# Editing a minibinder against a HypC-family chaperone

The target is a HypC/HybG/HupF family hydrogenase formation chaperone from Mailhella sp.

Target sequence: MCLAVPARISFVDPDGKARIQTGGADASMEISTILLPEPPRVGDFVIVHAGFALRVLDPQEAEESLKIFRQIAELPIDGNGSDAVHG

Starting binder, 91 residues: SASMIDALKDPIRTLKKKFDRDGKFTDKEREGVEGLKEIVIDVLEEAESDGDPDYTDDDIKLLRKMIKGLTDVLKDPNPDNFDRLADIANQ

Structure prediction before any mutation:
């Protein structure tokens, strides 16, 4: 699966680097922004692959993507097949 | 998927623009070309994986062209090779 959860920019370095939030309040990861046409801003959501930001999502795109991932995260983990949905 | 392939075109255009702006192949641009090549290889591997119907034969051909164009730039980063790379993104 090549698509990842959109990642939020928490810090921007003038050197073509940025940090994204990776989970906990203090957890962050450095990424390169060299593939972006202009530096991102703190609070931007980006698509990241292999340590590179590929694209900055507009706010509507970010909300829709996060909504989908929130729905997936709400699926039962310990109960399987108890109420199958047939489509 | 097709949307992922389209998402790879803008980074190619960005690298071309930065190369043109700088008038030379900088270490940052080399890092960018190397990183994008790695990403395109990952996408190609996914596209060739068993049972992935989102990618057409033309998509796979385009991904291979991108990898070759990026490889050529890394081997010889001159304006002609960057032009050919940018042309691939405009297909």
């Amino acid at each position: 699966m090549c698509l990842a959860v959109p990642a939020r920019i928490s810090f921007v370095d003038p050197d073509g680097k940025a940090r994204i939030q990776t989970g906990g309040a203090d957890a962050s990861m450095e990424i390169s922004t060299i593939l972006l046409p202009e530096p991102p801003r703190v609070g931007d959501f980006v698509i990241v692959h292999a340590g590179f930001a590929l694209r900055v999502l507009d706010p509507q795109e970010a909300e829709e993507s996060l909504k989908i991932f929130r729905q997936i995260a709400e699926l039962p983990i310990d109960g399987n097949g108890s109420d199958a949905v047939h489509g | 998927s097709a949307s992922m392939i389209d998402a790879l075109k803008d980074p190619i255009r960005t690298l071309k623009k930065k190369f043109d702006r700088d008038g030379k192949f900088t270490d940052k641009e080399r890092e960018g070309v190397e990183g994008l090549k790695e990403i395109v290889i990952d996408v190609l591997e996914e596209a060739e994986s068993d049972g992935d119907p989102d990618y057409t034969d033309d998509d796979i051909k385009l991904l291979r062209k991108m990898i070759k164009g990026l490889t050529d730039v890394l081997k010889d980063p001159n304006p002609d090779n960057f032009d050919r790379l940018a042309d691939i993104a405009n297909q």

The site combines a target loop running from Thr33 to Pro37 with strand residues that include His49, Phe52, Leu54 and Arg55. At the start, the binder gathers Pro11, Thr14 and Leu15 from helix 1, and its own Leu36 from helix 2, around target Leu35. Binder Lys18 hydrogen-bonds to the loop's backbone, while binder Ile39 and Asp42 meet target His49.

Every structure and outcome here is a computational prediction, with nothing measured in a lab. Each round edits the parent, meaning the best design so far, and is compared with it.

## Round 1: D42T

Q: Binder Asp42, in helix 2, hydrogen-bonds to target His49. Is the D42T variant predicted to bind worse than the parent?

A: Yes, worse, so Asp42 stays. Threonine rests against His49 without the hydrogen bond. Binder Ile39 gains contact with target Phe52, while binder Glu38 leaves target Ala50. A carboxylate is probably the better partner for this histidine.

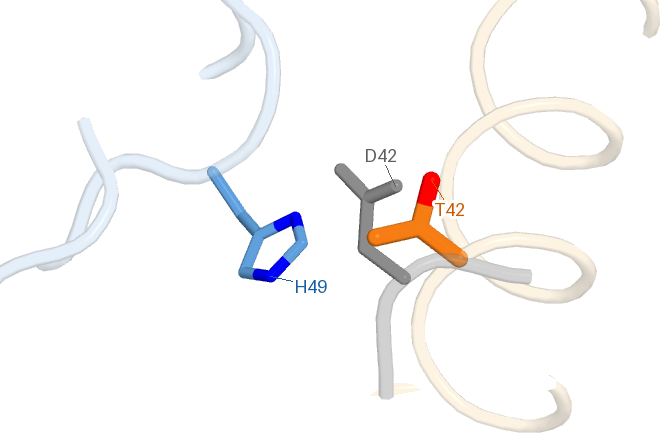
D42T beside target His49, with the old side chain in gray, the new one in orange and the target in blue. Throughout, dashed lines are the polar contacts of just the one model drawn; some don't hold up in repeat predictions, and the text doesn't count them.

## Round 2: A7I + D20E

Q: Binder Ala7 and Asp20, both in helix 1, make no lasting contact with the target. Does A7I + D20E improve complementarity at the interface?

A: Yes, predicted binding improves, and both edits carry forward. Ile7 lies against target Ile47, Leu54 and Arg55, while Glu20 remains out of contact. The larger hydrophobic side chain plausibly covers strand surface that alanine cannot reach, although neither edit is tested alone.

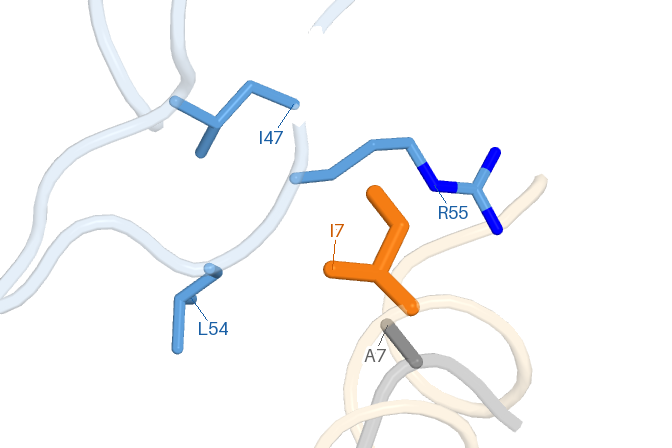
A7I with target Ile47, Leu54 and Arg55.

## Round 3: P11N

Q: Binder Pro11, in helix 1, sits against target Leu35. Does the P11N variant bind more tightly than the parent?

A: Yes, it is predicted to bind more tightly, and it becomes the parent. Asn11 keeps the Leu35 contact and hydrogen-bonds to the backbone of target Leu35 and Leu54. Binder Thr14 also reaches target Leu36. The amide probably helps by bridging loop and strand, which proline cannot do, and removing a proline may also steady the helix.

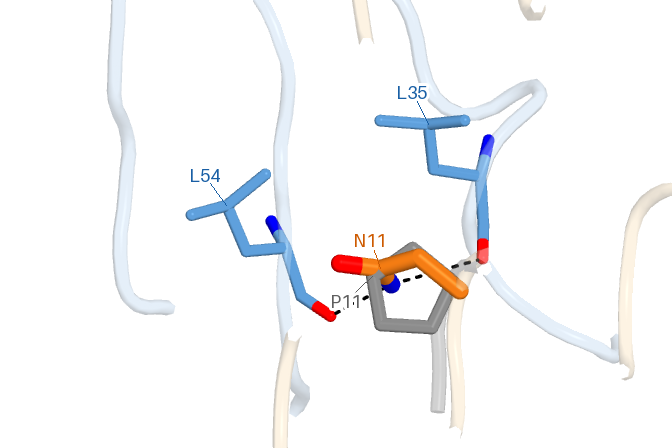
P11N with target Leu35 and Leu54.

## Round 4: N11Y

Q: Binder Asn11 touches target Leu35 and bonds to the backbone there and at Leu54. Is the N11Y variant worse at binding than the parent?

A: Yes, predicted binding is far worse, and Asn11 stays. The variant cannot be placed reliably on the target, so its contacts are unknown. A bulky ring probably neither fits this space nor replaces the amide's hydrogen bonds.

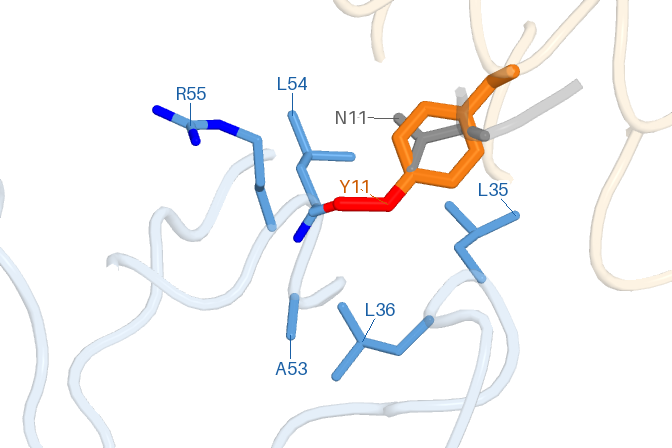
N11Y with target Leu35, Leu36, Ala53, Leu54 and Arg55.

## Round 5: S1A + G32H

Q: Ser1, at the binder's tip, grazes target Glu61, and Gly32 in helix 2 lightly brushes target Ile34, Leu35 and Phe52. Does S1A + G32H improve the fit?

A: No, modelled binding worsens sharply, and both edits are dropped. Ala1 has no regular partner, and His32 presses on target Leu35. Binder Thr14 and Leu15 both lose Leu35, Thr14 trades target Leu36 for Pro37, and binder Met4 meets target Leu54. Histidine may crowd the loop away from helix 1, though the paired edit leaves the cause uncertain.

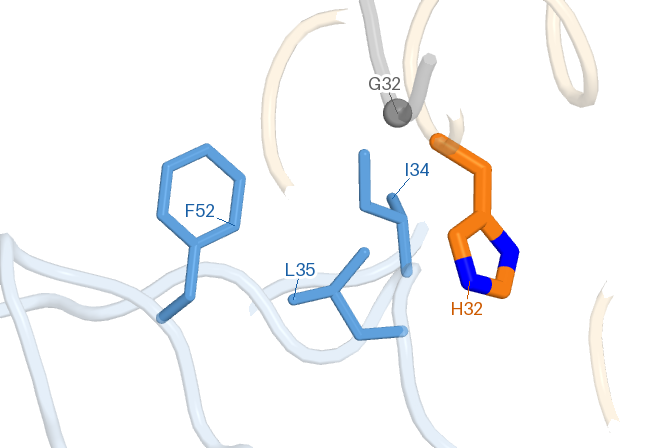
G32H with target Ile34, Leu35 and Phe52.

## Round 6: S49R + K75A

Q: Binder Ser49, in a loop, and Lys75, in helix 3, lie outside the interface. Does the S49R + K75A variant bind more tightly than the parent?

A: No, predicted binding is essentially unchanged, and the parent stays. Neither new side chain engages the target, which probably explains why moving a positive charge matters so little.

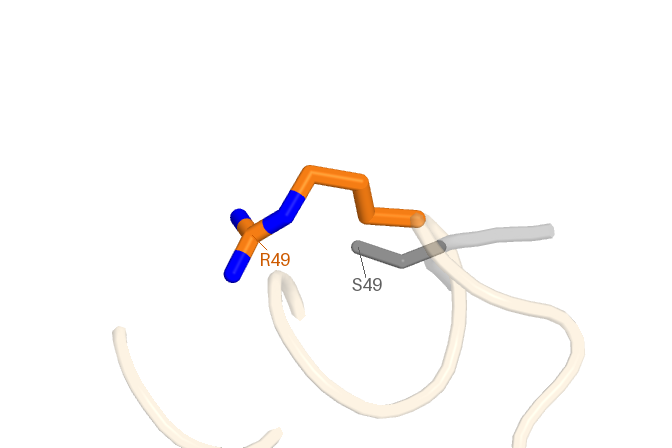
S49R, with no target residue near enough to draw.

## Round 7: A2E + G32A

Q: Binder Ala2, in the opening loop, skims target Arg55 and Glu61, while Gly32 just reaches target Ile34, Leu35 and Phe52. Is the A2E + G32A variant worse at binding than the parent?

A: Yes, it is computed to be worse, and neither edit is kept. Glu2 forms a salt bridge with Arg55 and Ala32 leans on Ile34, but binder Thr14 loses target Leu36. As in round 5, a side chain at position 32 may disturb the loop, although an effect of Glu2 cannot be excluded.

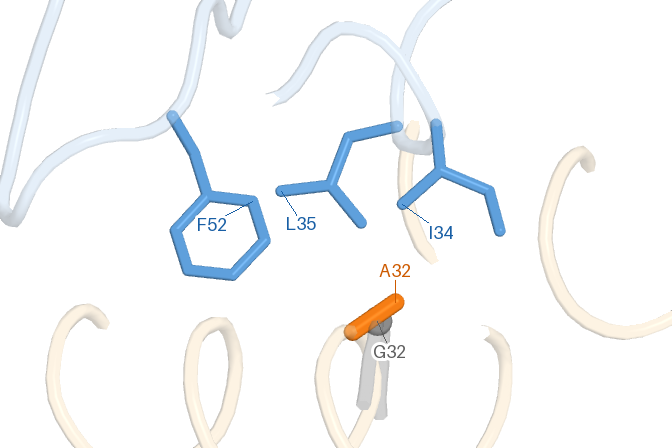
G32A with target Ile34, Leu35 and Phe52.

## Round 8: D72A

Q: Binder Asp72, in helix 3, has no consistent target partner. Does D72A improve complementarity?

A: No, predicted binding is about the same, and the edit is set aside. Ala72 has no partner either, so this charge seems unimportant to the interface.

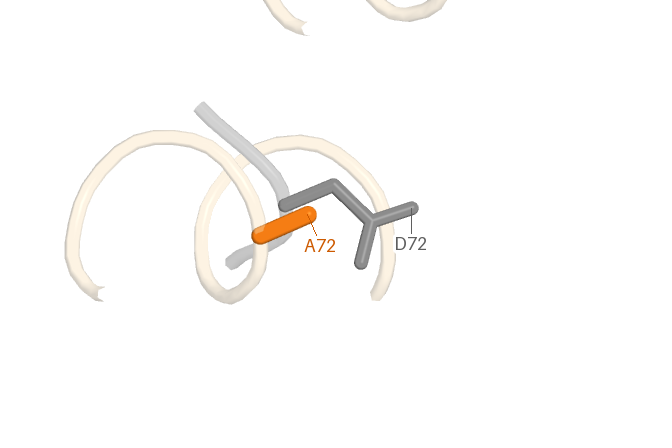
D72A, with no target residue close enough to show.

## Round 9: N78T

Q: Binder Asn78 occupies a loop clear of the target. Is the N78T variant expected to bind more tightly than the parent?

A: No, the prediction is essentially unchanged, and Asn78 remains. Threonine also stays clear, so the target presumably meets the same surface.

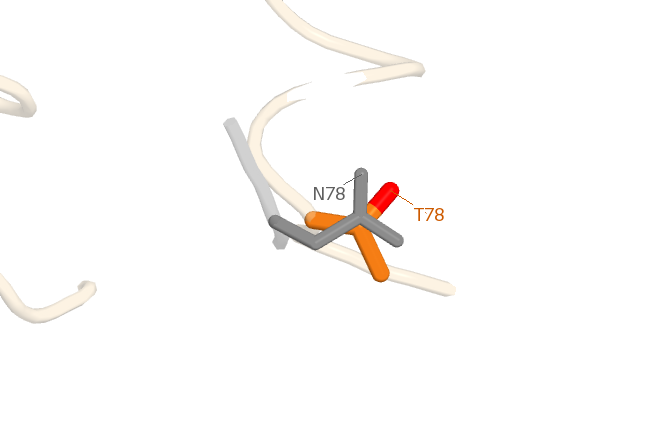
N78T, with the target too distant to draw.

## Round 10: I39Q

Q: Binder Ile39, in helix 2, nestles against target His49 and Leu54. Is the I39Q variant worse at binding than the parent?

A: Yes, predicted binding is worse, so Ile39 stays. Glutamine keeps both neighbors and adds a hydrogen bond to the His49 backbone, and binder Lys18 reaches target Pro37. However, binder Thr14 loses target Leu35 and Leu36, and binder Lys28 loses its bond to the backbone of target Asp15. The new bond apparently cannot repay those losses and the cost of placing a polar group beside Leu54.

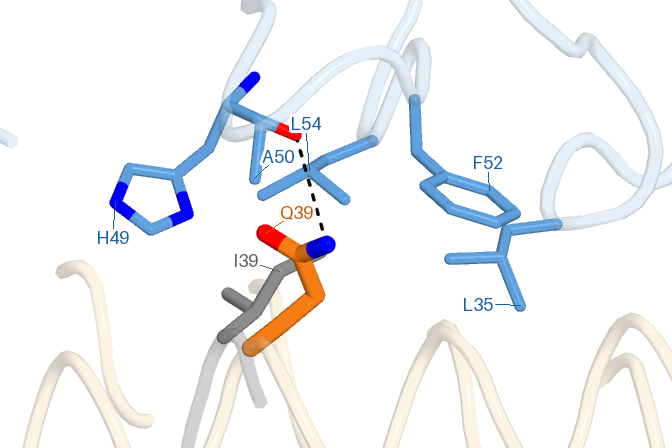
I39Q with target Leu35, His49, Ala50, Phe52 and Leu54.

## Round 11: A2Y

Q: Binder Ala2 makes only glancing contact with target Arg55 and Glu61. Does A2Y improve complementarity at the interface?

A: No, modelled binding holds level, and the parent is retained. Tyr2 lies against Arg55, but a contact from a probably mobile chain end may add little.

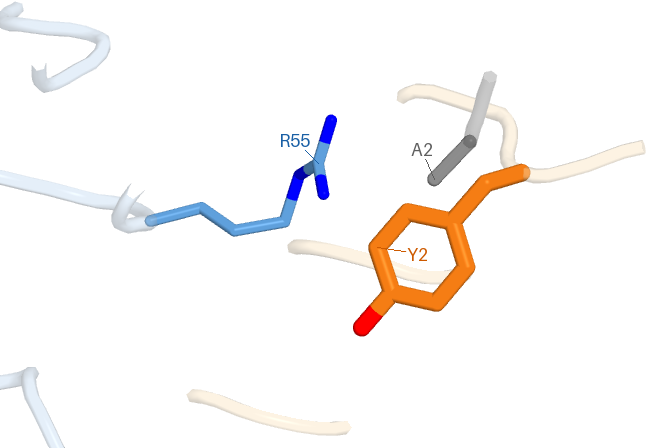
A2Y with target Arg55.

## Round 12: E38Q + S49R

Q: In the parent, neither binder Glu38 in helix 2 nor loop residue Ser49 holds a steady target contact. Does the E38Q + S49R variant bind more tightly?

A: No, computed binding is essentially unchanged, and neither edit carries forward. Gln38 and Arg49 find no partners, suggesting that a more positive binder gains little from charge alone.

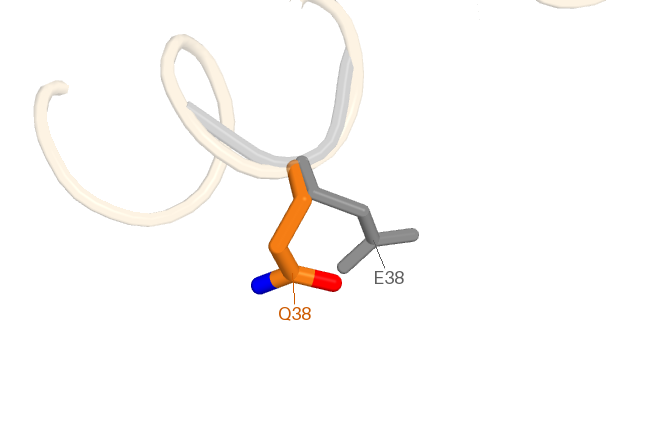
E38Q, with no target residue within drawing range.

## Round 13: K37R + S49R

Q: Binder Lys37, in helix 2, and loop residue Ser49 both sit off the interface. Is the K37R + S49R variant worse at binding than the parent?

A: No, they are predicted to be comparable, and the parent stays. Neither arginine settles on the target, so their capacity for salt bridges seems to go unused there.

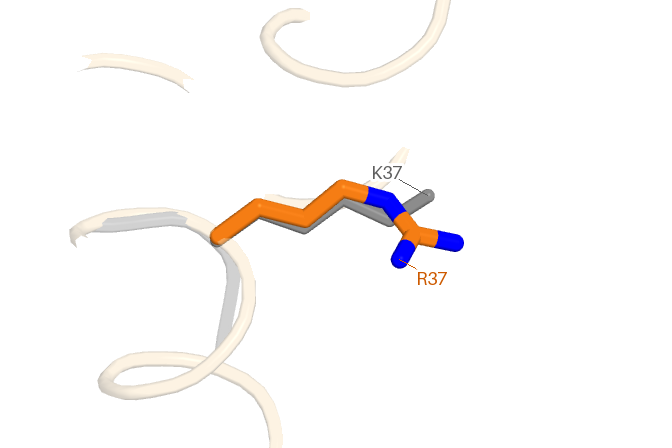
K37R, with no target residue nearby to show.

## Round 14: L15Y + D52S

Q: Binder Leu15, in helix 1, rests on target Leu35, while binder Asp52 lies in a loop without a target partner. Does L15Y + D52S improve the fit?

A: No, predicted binding is much worse, and both edits are discarded. Ser52 remains uninvolved. Tyr15 still touches Leu35 and bonds to the backbone of target Ile34, and binder Met4 gains target Leu54. But binder Asn11 loses its Leu35 hydrogen bond, and Thr14 loses target Leu35 and Leu36. Crowding by the ring is the likelier cause, though L15Y is not tested alone.

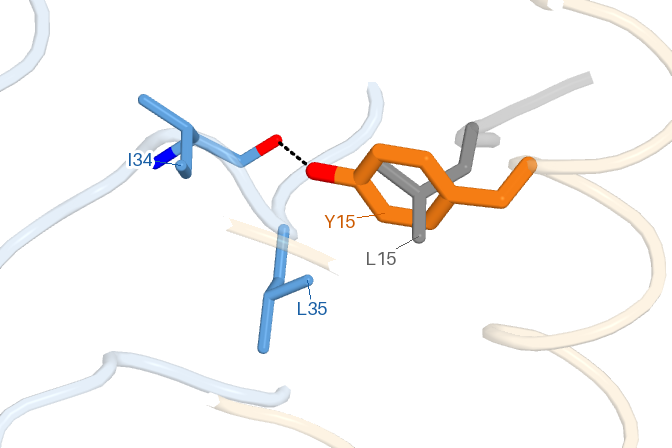
L15Y with target Ile34 and Leu35.

## Round 15: S49R

Q: Binder Ser49 lies in a loop away from the site. Does the variant with S49R alone bind more tightly than the parent?

A: No, predicted binding is essentially unchanged, and Ser49 stays. Arg49 again makes no lasting contact. Its neutrality alone suggests that it masks no gain or loss in rounds 6, 12 and 13.

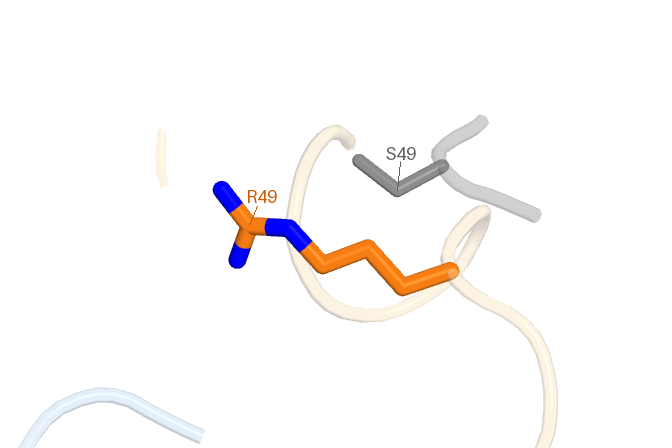
S49R, with no target residue close enough to appear.

## Round 16: T14Y + K18Y

Q: In helix 1, binder Thr14 touches target Leu35 and Leu36. Binder Lys18 lies along target Ile34 and hydrogen-bonds to the backbone of Ile34 and Leu36. Is the T14Y + K18Y variant worse at binding than the parent?

A: Yes, far worse in the prediction, so both original residues stay. The tyrosines contact target Pro37 instead, with Tyr18 bonding to its backbone, and binder Asn11 and Leu15 no longer pack against target Leu35. The rings seem to displace the loop, but their separate effects are unknown.

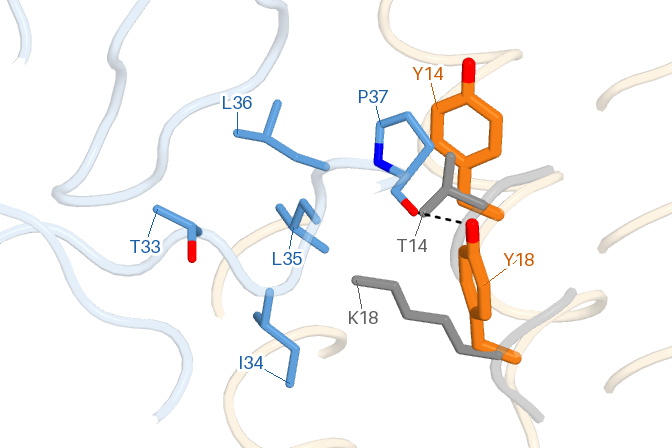
T14Y + K18Y with target Thr33, Ile34, Leu35, Leu36 and Pro37.

## Round 17: M4T

Q: Binder Met4, early in helix 1, only brushes target Leu54. Does M4T improve complementarity?

A: No, modelled binding is about the same, and Met4 is retained. Thr4 meets target Leu3 instead, probably exchanging one peripheral contact for another.

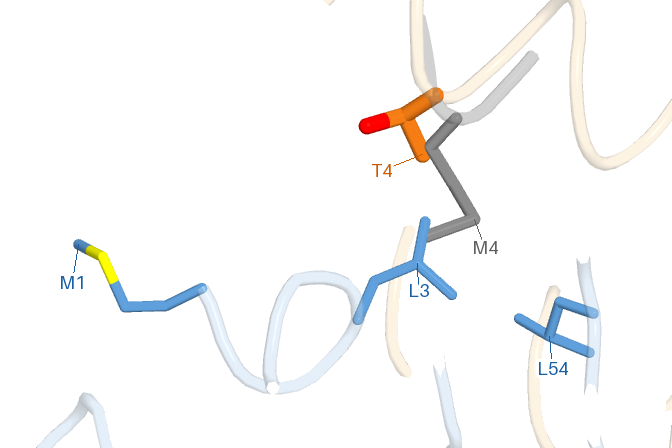
M4T with target Met1, Leu3 and Leu54.

## Round 18: V40I

Q: Binder Val40 follows Ile39 in helix 2 and has no regular target contact. Does the V40I variant bind more tightly than the parent?

A: No, predicted binding is essentially unchanged, and the parent stands. Ile40 does not engage the target either, so its extra carbon seems to add nothing to the interface.

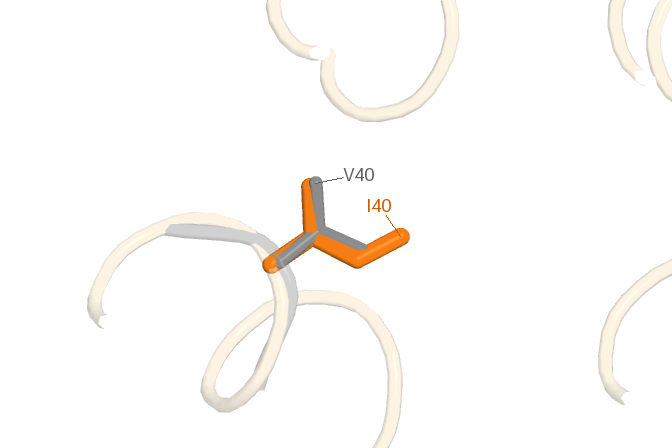
V40I, with no target residue near enough to include.

## The best design

The best design is the parent from round 3. It carries A7I + P11N + D20E and is predicted to bind better than the starting binder, with a confidently modelled interface.

Final sequence: SASMIDILKDNIRTLKKKFERDGKFTDKEREGVEGLKEIVIDVLEEAESDGDPDYTDDDIKLLRKMIKGLTDVLKDPNPDNFDRLADIANQ

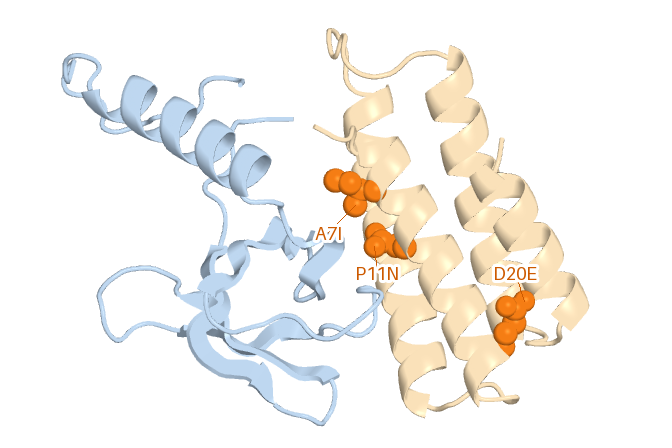
The whole final complex, with the target in pale blue, the binder in pale orange and side chains that differ from the start as orange spheres.

## What this target wants from a binder

The predictions favor a close fit around target Leu35, supplied by binder Asn11, Thr14, Leu15 and Leu36, together with hydrogen bonds to the target's backbone. A compact amide at binder position 11 links target Leu35 and Leu54, and a long, flexible donor at position 18 reaches target Ile34 and Leu36.

Along the target's strands, they favor branched hydrophobic side chains at binder positions 7 and 39, both against target Leu54, and aspartate at 42 for target His49. In the final model, binder Asp10 also forms a salt bridge with target Arg55, and binder Lys28 bonds to the backbone of target Asp15, though no round tests either position.

The predictions argue against bulk around the target loop. Every variant with tyrosine at binder position 11, 14, 15 or 18, or with a replacement for Gly32, fares worse, although only N11Y is tested alone. Glutamine at 39 and threonine at 42 are also disfavored, while edits away from the interface change little when made on their own. A new hydrogen bond or salt bridge is not expected to help if the packing around target Leu35 and Leu36 loosens with it.